An asparagine sits amid the hydrophobic side chains of a helical face on the pseudomurein-binding protein from Methanosphaera, offering an amide that can both donate and accept hydrogen bonds. This face is the target for a nanobody, whose candidates are each built on the running best and compared with it. Every structure and binding change here comes from a computer model, and none has been measured at the bench.

Target: MKIKKRIKAKLTKNEYRSIVDKVIQYNQRHGKLPTYITFEDEKIYKNEYMEAIEYANKFILENGRNPEKVVIYEKKHNH

Starting nanobody: QVKLEESGGGLVQAGRSLRLSCAASEHIFLLYFMGWFRQAPGKERESVAVISFTGRDTSYADSVKGRFTISRDNAKKTLYLQMNSLKPEDTAVYYCAAVSSFRGTPISWGQGTQVTVSS

In silico complex, binder last:
């Protein structure tokens, strides 16, 4: 059965794209994905933003459109 | 926008193999799901295979399972489709596709490469 996950952030489409733009800009400057990015005083770690991108990409495959919102779920103890 | 260029298509006898390649011009290639789609004359474009970020997760159309293998090389920003045991029914234009939730266009398409399988 599915375990209820803690929500770190609920993002609009534009907020989600902004977060991913930060990831991309960091990658362009440093040649690697950031361990975390900061959004509204929250740290969003790599496993958290990668899961969100995976969800949103799968949504497109299933629905033919971008999701209207994207949820970031908190994942424990990883940096 | 990501630019995609397919290669490796051609005319091949049934039972033979082809390998398609798709080169991407995007630095952040890792964040895209990639796929191969095909469109036969008089038919709608259909999904053939899709691959996740690292290649860990793949999915295939039932008609190609066991014969086709999708793979990606993130360092080379290249997507592949190994097509074995080709059948005349596989004849189509094959399109590389890049799926992103973080660009304006949710699916970007290449120009396509023709695969023709003769009996």
């Amino acid at each position: 059965m599915k375990i209820k996950k803690r929500i770190k952030a609920k993002l609009t489409k534009n907020e989600y794209r902004s977060i991913v733009d930060k990831v991309i800009q960091y990658n362009q400057r440093h040649g690697k994905l950031p361990t975390y990015i900061t959004f509204e005083d929250e740290k969003i770690y790599k496993n958290e933003y990668m899961e969100a991108i995976e969800y949103a990409n799968k949504f497109i495959l299933e629905n033919g459109r971008n999701p209207e919102k994207v949820v970031i779920y908190e994942k424990k103890h990883n940096h | 926008q990501v630019k995609l260029e397919e290669s490796g298509g051609g005319l091949v006898q049934a039972g033979r193999s082809l390998r398609l390649s798709c080169a991407a011009s995007e630095h952040i290639f890792l964040l895209y799901f990639m796929g191969w789609f095909r469109q036969a004359p008089g038919k709608e474009r259909e999904s053939v295979a899709v691959i996740s970020f690292t290649g860990r997760d793949t999915s295939y159309a039932d008609s190609v399972k066991g014969r086709f293998t999708i793979s990606r090389d993130n360092a080379k920003k290249t997507l592949y489709l190994q097509m074995n045991s080709l059948k005349p029914e596989d004849t189509a234009v094959y399109y590389c596709a890049a799926v992103s939730s973080f660009r304006g266009t949710p699916i970007s398409w290449g120009q396509g490469t023709q695969v023709t399988v003769s009996s």

Residues are numbered sequentially along each chain, not by an antibody scheme. The asparagine is the target's N57. In the starting model, the binder's CDR1 reaches the target's I24, L33 and the helix running from M50 to L61. CDR2 lies along that same helix, and CDR3 stretches from the target's Y16 and V20 to I60. Mutations always refer to the binder.

## Candidate 1: R103D

R103D reverses the charge of a CDR3 residue that only grazes the target's R17, I24 and N66. The mutation is predicted to diminish binding greatly, and the starting design remains the running best.

The model cannot place this candidate on the target with confidence, so there are no reliable new contacts to read. The arginine's slight contacts do not explain so large a loss.

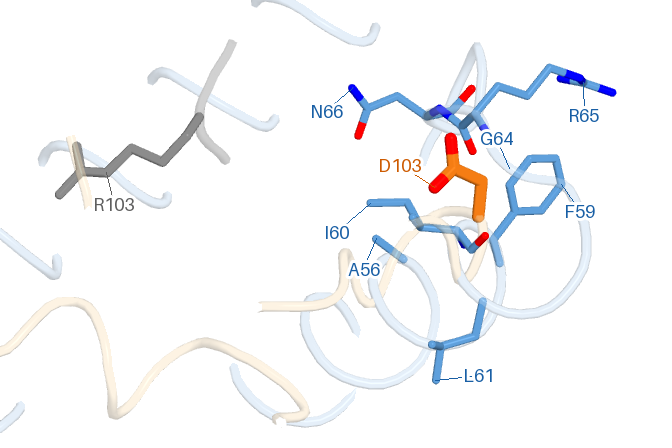
R103D laid onto the earlier design's pose near the target's I60, R65 and N66, with the old side chain in gray, the new one in orange and target residues in blue. Each close-up shows one of several predicted models, with close polar atoms joined by dashes; the description keeps to bonds found in a majority of the models.

## Candidate 2: F33Y

F33Y adds a hydroxyl to a CDR1 ring that rests against the target's E54, N57, K58 and L61. The modelled interaction gets weaker, and the mutation is dropped.

Tyrosine still meets the target's E54 and N57 but loses K58 and L61. A rigid ring with a polar tip may have trouble settling beside the leucine.

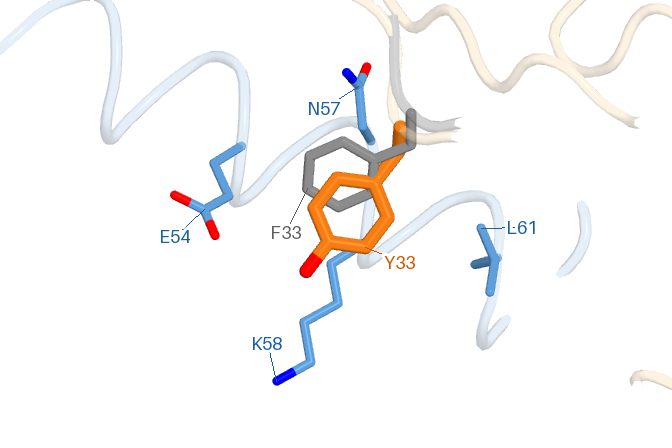
F33Y beside the target's E54, N57, K58 and L61.

## Candidate 3: F33M

F33M replaces the same ring, which spans the target's E54 to L61, with a flexible, nonpolar chain. This candidate is more likely to bind, by the model, and becomes the running best.

Methionine lies against the target's N57, I60 and L61, and the nanobody settles into a different position. Binder S52 gains a hydrogen bond to the target's E54 and contact with N57. Binder L31 reaches the target's L33, while binder I28 and L30 lose contacts. Methionine probably follows the hydrophobic surface better than either ring, though the wider rearrangement may contribute.

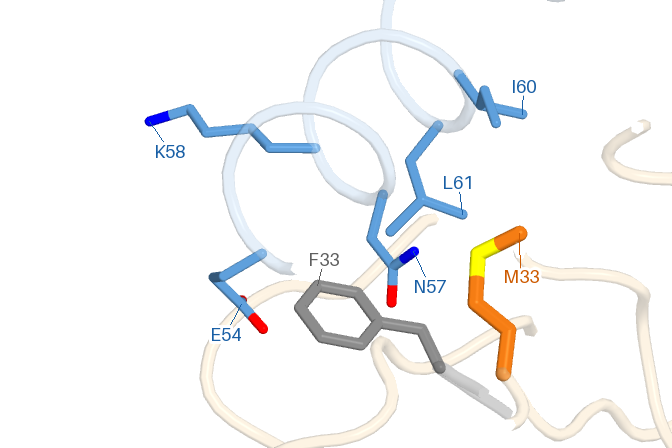
F33M among the target's E54, N57, K58, I60 and L61.

## Candidate 4: F102H

F102H changes a CDR3 residue that, in the new pose, touches the target's K13, Y16 and R17 and makes a backbone hydrogen bond to N66. It is predicted to boost binding, so the running best now carries F33M/F102H.

Histidine sits against the target's Y16, R17 and V20, hydrogen-bonds to D21 and makes a backbone bond to R17. Its binder neighbours S101 and R103 gain backbone bonds to the target's Y16 and N66, respectively. The likely advantage is a ring that can cover a surface while also pairing with an acid, which phenylalanine cannot do.

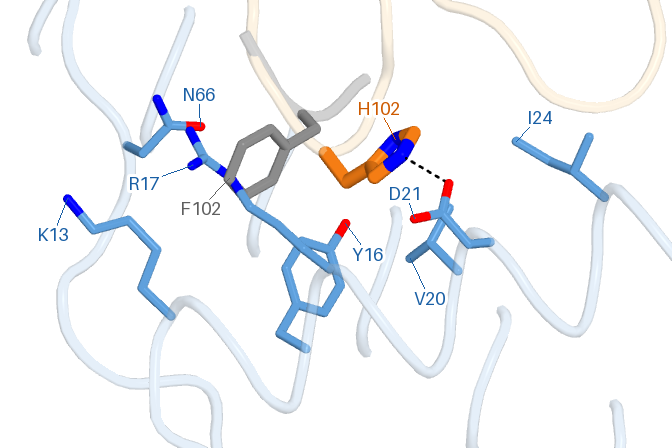
F102H with the target's Y16, R17, V20 and D21 nearby.

## Candidate 5: F53W

F53W enlarges a CDR2 ring that contacts the target's M50, I53 and E54, with a backbone hydrogen bond to N57. By the model, the candidate is less likely to bind, and phenylalanine stays.

Tryptophan keeps these contacts except for E54. Binder L31 loses the target's V23 and L33, and binder S101 trades its backbone bond to Y16 for one to N57. The extra bulk seems to disturb neighbouring loops without reaching new surface.

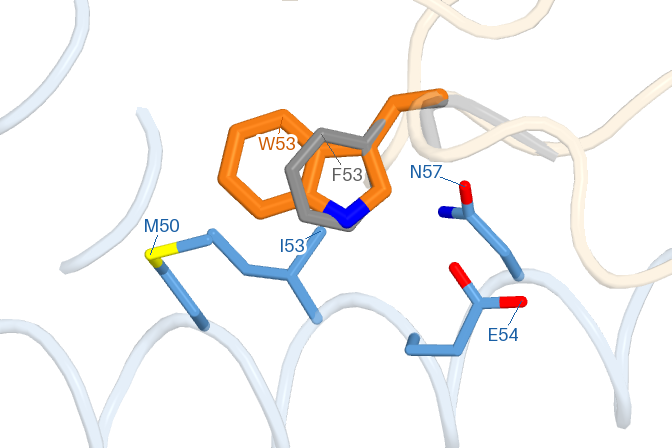
F53W against the target's M50, I53, E54 and N57.

## Candidate 6: S52Y

S52Y puts an aromatic ring in CDR2, where serine hydrogen-bonds to the target's E54 and touches N57. The modelled interaction gets much weaker, leaving the running best unchanged.

Tyrosine meets the target's K58 instead, and the nanobody is displaced. Binder M33 loses the target's I60, while binder F53 and T54 lose their hydrogen bonds to N57 and E54. There is probably too little room here for a ring.

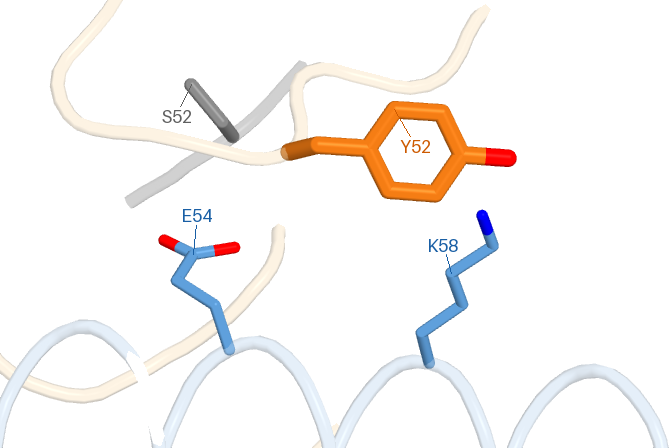
S52Y near the target's E54 and K58, with the old binder laid onto the new pose.

## Candidate 7: S52G

S52G removes that serine side chain, including the hydroxyl bonded to the target's E54. Predicted binding is about the same, and the running best keeps serine.

Glycine only brushes the target's N57 and L61, but binder R56 and R103 form salt bridges with the target's E54 and D21, which may compensate. Together with S52Y, this suggests that small size matters more here than the hydroxyl does.

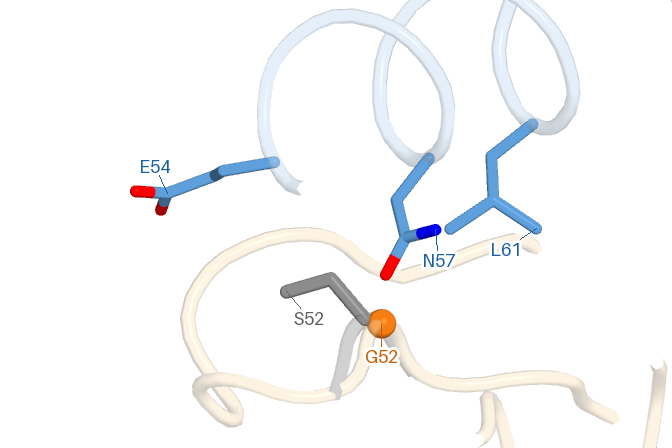
S52G near the target's E54, N57 and L61.

## Candidate 8: R103F

R103F replaces an arginine that now lies against the target's R17, positive charge beside positive charge, while its backbone bonds to N66. The modelled interaction hardly changes, so the mutation is not kept.

Phenylalanine preserves both contacts, and relieving the apparent repulsion brings no clear benefit. A positive charge thus looks dispensable here. The earlier result with aspartate may reflect its short, acidic side chain more than the loss of arginine.

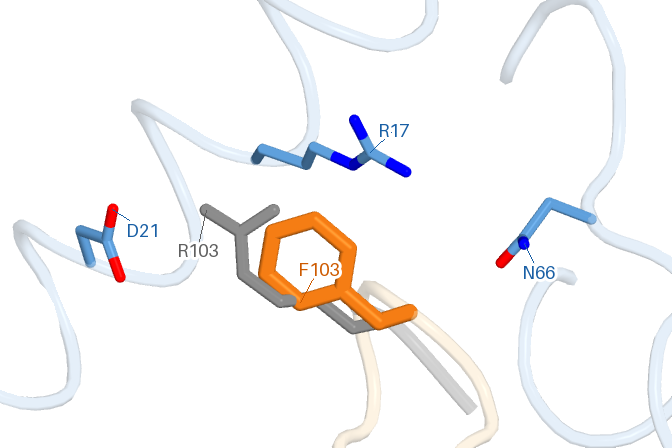
R103F alongside the target's R17, D21 and N66.

## Candidate 9: Y32G

Y32G strips the side chain from a CDR1 residue that makes only glancing contact with the target's I24. It is predicted to diminish binding sharply and is discarded.

Glycine has no consistent contact with the target, but losing so light a touch hardly accounts for the result. Tyrosine may support the shape of the binder's loops, which a flexible glycine would loosen.

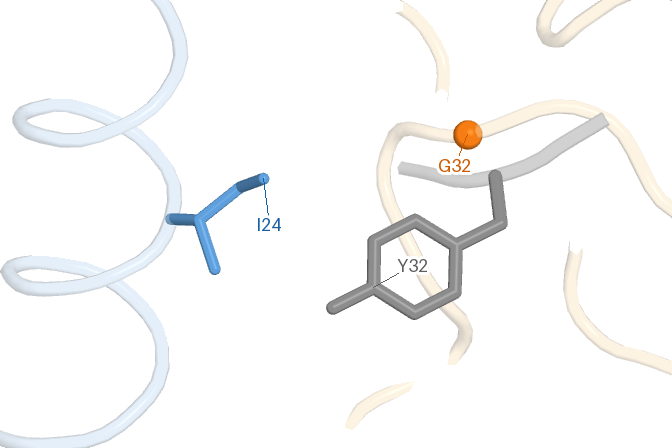
Y32G next to the target's I24.

## Candidate 10: M33A/H102F

M33A/H102F shortens the methionine lying on the target's N57, I60 and L61, and replaces the histidine that meets Y16, R17, V20 and D21. The candidate is far less likely to bind, by the model, and neither mutation is kept.

The nanobody moves. Alanine retains the target's N57 and L61 but misses I60, while phenylalanine touches V20, D21 and I24 without histidine's hydrogen bonds. Candidate 4 suggests that undoing the histidine carries a cost, but alanine's share cannot be separated out.

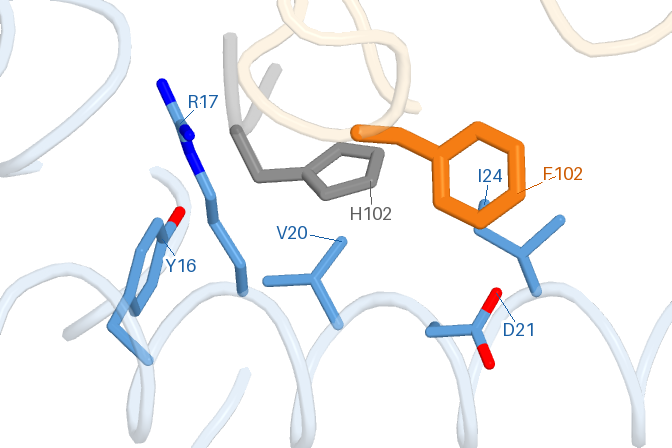
H102F with the target's Y16, R17, V20, D21 and I24.

## Candidate 11: V50G/G104D

V50G/G104D removes a CDR2 side chain resting on the target's L61 and adds an acid in CDR3, where glycine skims I60 and N66. The modelled interaction becomes far weaker, and the running best stands.

Binder G50 loses touch with the target, and D104 forms a salt bridge with the target's R17. The pose changes, and binder M33 loses the target's I60. Either mutation could be responsible, and the new salt bridge is not enough to offset the loss.

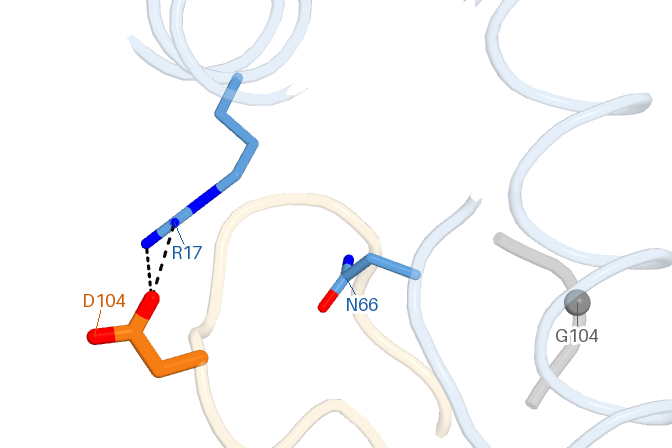
G104D near the target's R17 and N66, with the old binder laid onto the new pose.

## Candidate 12: L31I/R103Y

L31I/R103Y reshapes a CDR1 leucine that touches the target's V23, I24, N27 and L33, and replaces the arginine beside R17 and N66. The pair is predicted to boost binding and joins F33M/F102H in the running best.

Isoleucine contacts the target's L33 and I53. Tyrosine keeps the contact with R17 and the backbone bond to N66, without the like-charge pairing. The target's E54 gains a salt bridge from binder R56 and loses its bond to binder S52. A better hydrophobic fit and a neutral ring beside R17 are both plausible reasons, but neither mutation is tested alone.

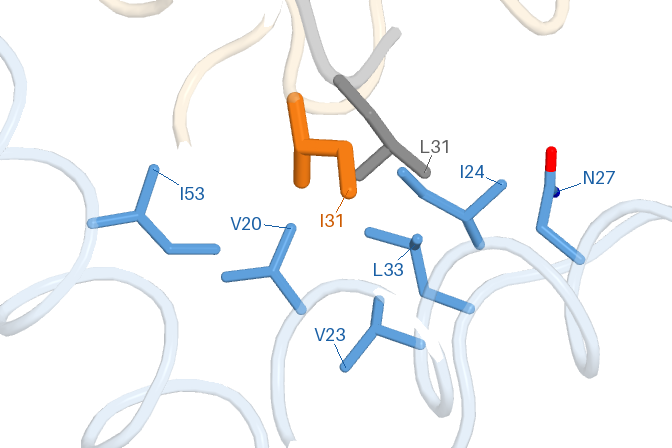
L31I among the target's V23, I24, N27, L33 and I53.

## Candidate 13: G104N

G104N adds a small polar side chain where glycine lightly touches the target's I60 and N66. By the model, this candidate is less likely to bind, so glycine stays.

Asparagine rests on the target's I60, but binder Y103 loses its backbone bond to N66. Glycine may allow a backbone shape, or a closeness of approach, that this bond needs.

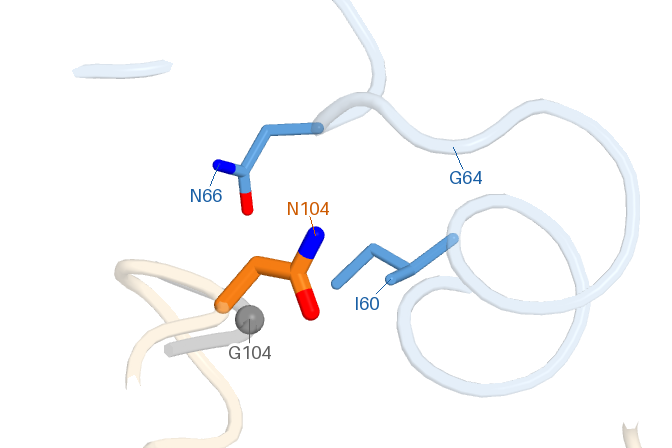
G104N near the target's I60, G64 and N66.

## Candidate 14: H27L/S101H

H27L/S101H changes a CDR1 histidine that grazes the target's N27, and a CDR3 serine that hydrogen-bonds to N57 and, through its backbone, to Y16. The modelled interaction weakens, and the pair is set aside.

Leucine touches the target's G31. The new histidine meets V20 and makes a backbone bond to N66, but serine's bonds are gone. Binder M33 also loses the target's L61, and binder H102 loses Y16. Crowding at position 101 is a reasonable suspect, though H27L may contribute.

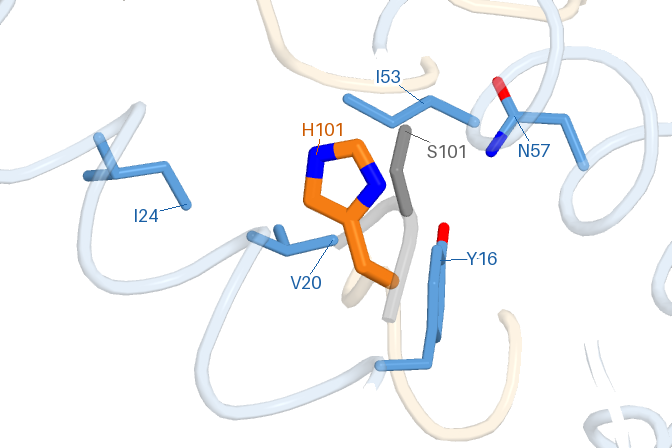
S101H with the target's Y16, V20 and N57 close by.

## Candidate 15: I51K/G104L

I51K/G104L puts a charge in CDR2, where isoleucine just reaches the target's L61, and a bulky side chain at the glycine near I60 and N66. The pair is predicted to diminish binding severely and is not carried forward.

Lysine finds no lasting target contact, while leucine lies against the target's I60 and R65. As with G104N, binder Y103 loses its backbone bond to N66. Lysine could also unsettle the nanobody itself, since this position usually faces inward, so the cause remains ambiguous.

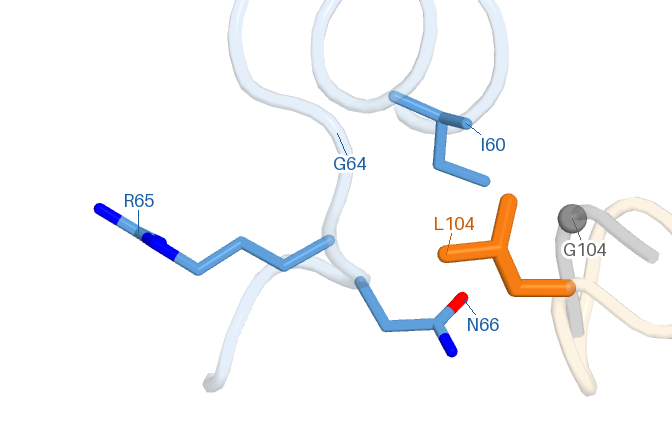
G104L beside the target's I60, G64, R65 and N66.

## Candidate 16: S101Y

S101Y places a large ring at the serine bonded to the target's Y16 and N57. The candidate is much less likely to bind, by the model, and the running best holds.

Tyrosine contacts the target's R17, V20 and I24 and hydrogen-bonds to D21. In doing so it appears to displace binder H102, which loses its contact with Y16 and its backbone bond to R17. As with histidine at position 101, a larger residue gives up serine's bonds and seems to intrude on its neighbour.

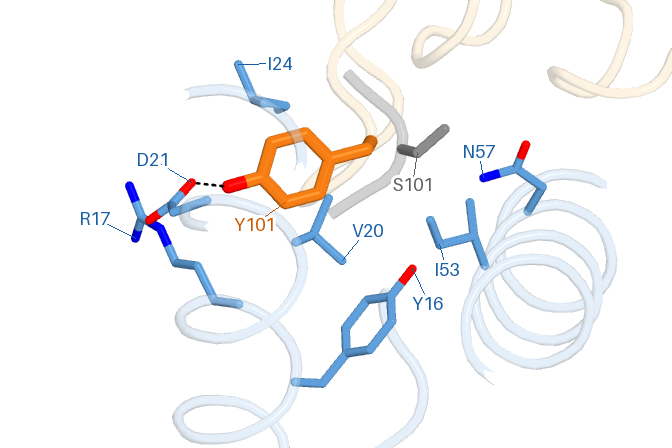
S101Y among the target's Y16, R17, V20, D21 and N57.

## What the predictions favor

The best design overall is candidate 12, carrying L31I/F33M/F102H/R103Y. It is predicted to bind far better than the start, and the model is confident of its interface.

Final nanobody: QVKLEESGGGLVQAGRSLRLSCAASEHIFLIYMMGWFRQAPGKERESVAVISFTGRDTSYADSVKGRFTISRDNAKKTLYLQMNSLKPEDTAVYYCAAVSSHYGTPISWGQGTQVTVSS

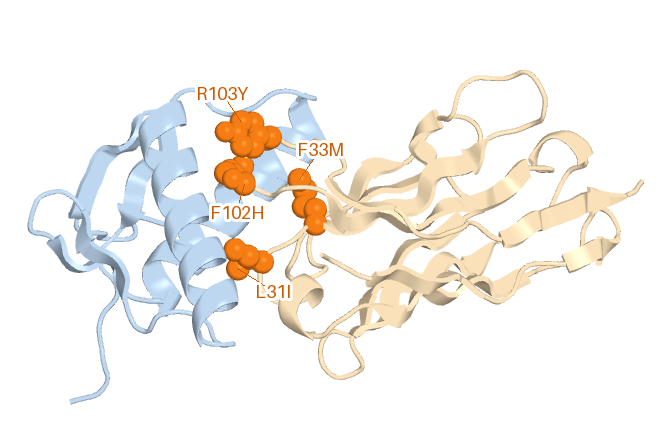
The whole final complex, with the target in pale blue, the binder in pale orange and the side chains that differ from the start as orange spheres.

The predictions favor hydrogen bonds to the target's N57, here from binder S101 and the backbone of F53, surrounded by well-fitted hydrophobic side chains. Flexible methionine at binder position 33 covers the target's I60 and L61, with binder V50 alongside. Phenylalanine at 53 suits the target's M50 and I53, and an aliphatic residue at 31 meets L33.

Toward the polar edges, the model favors histidine at binder position 102, bonded to the target's D21 and R17. A neutral aromatic ring is accommodated at 103, with its backbone bonded to the target's N66, while binder T54 and R56 engage the target's E54.

The changes to avoid, by these predictions, are large side chains at binder positions 52 and 101, tyrosine at 33, tryptophan at 53, aspartate at 103 and glycine in place of Y32. Position 104 is best left as glycine. On this target, a new contact appears to be worth little if it costs the hydrogen bonds and close fit of the residues around it.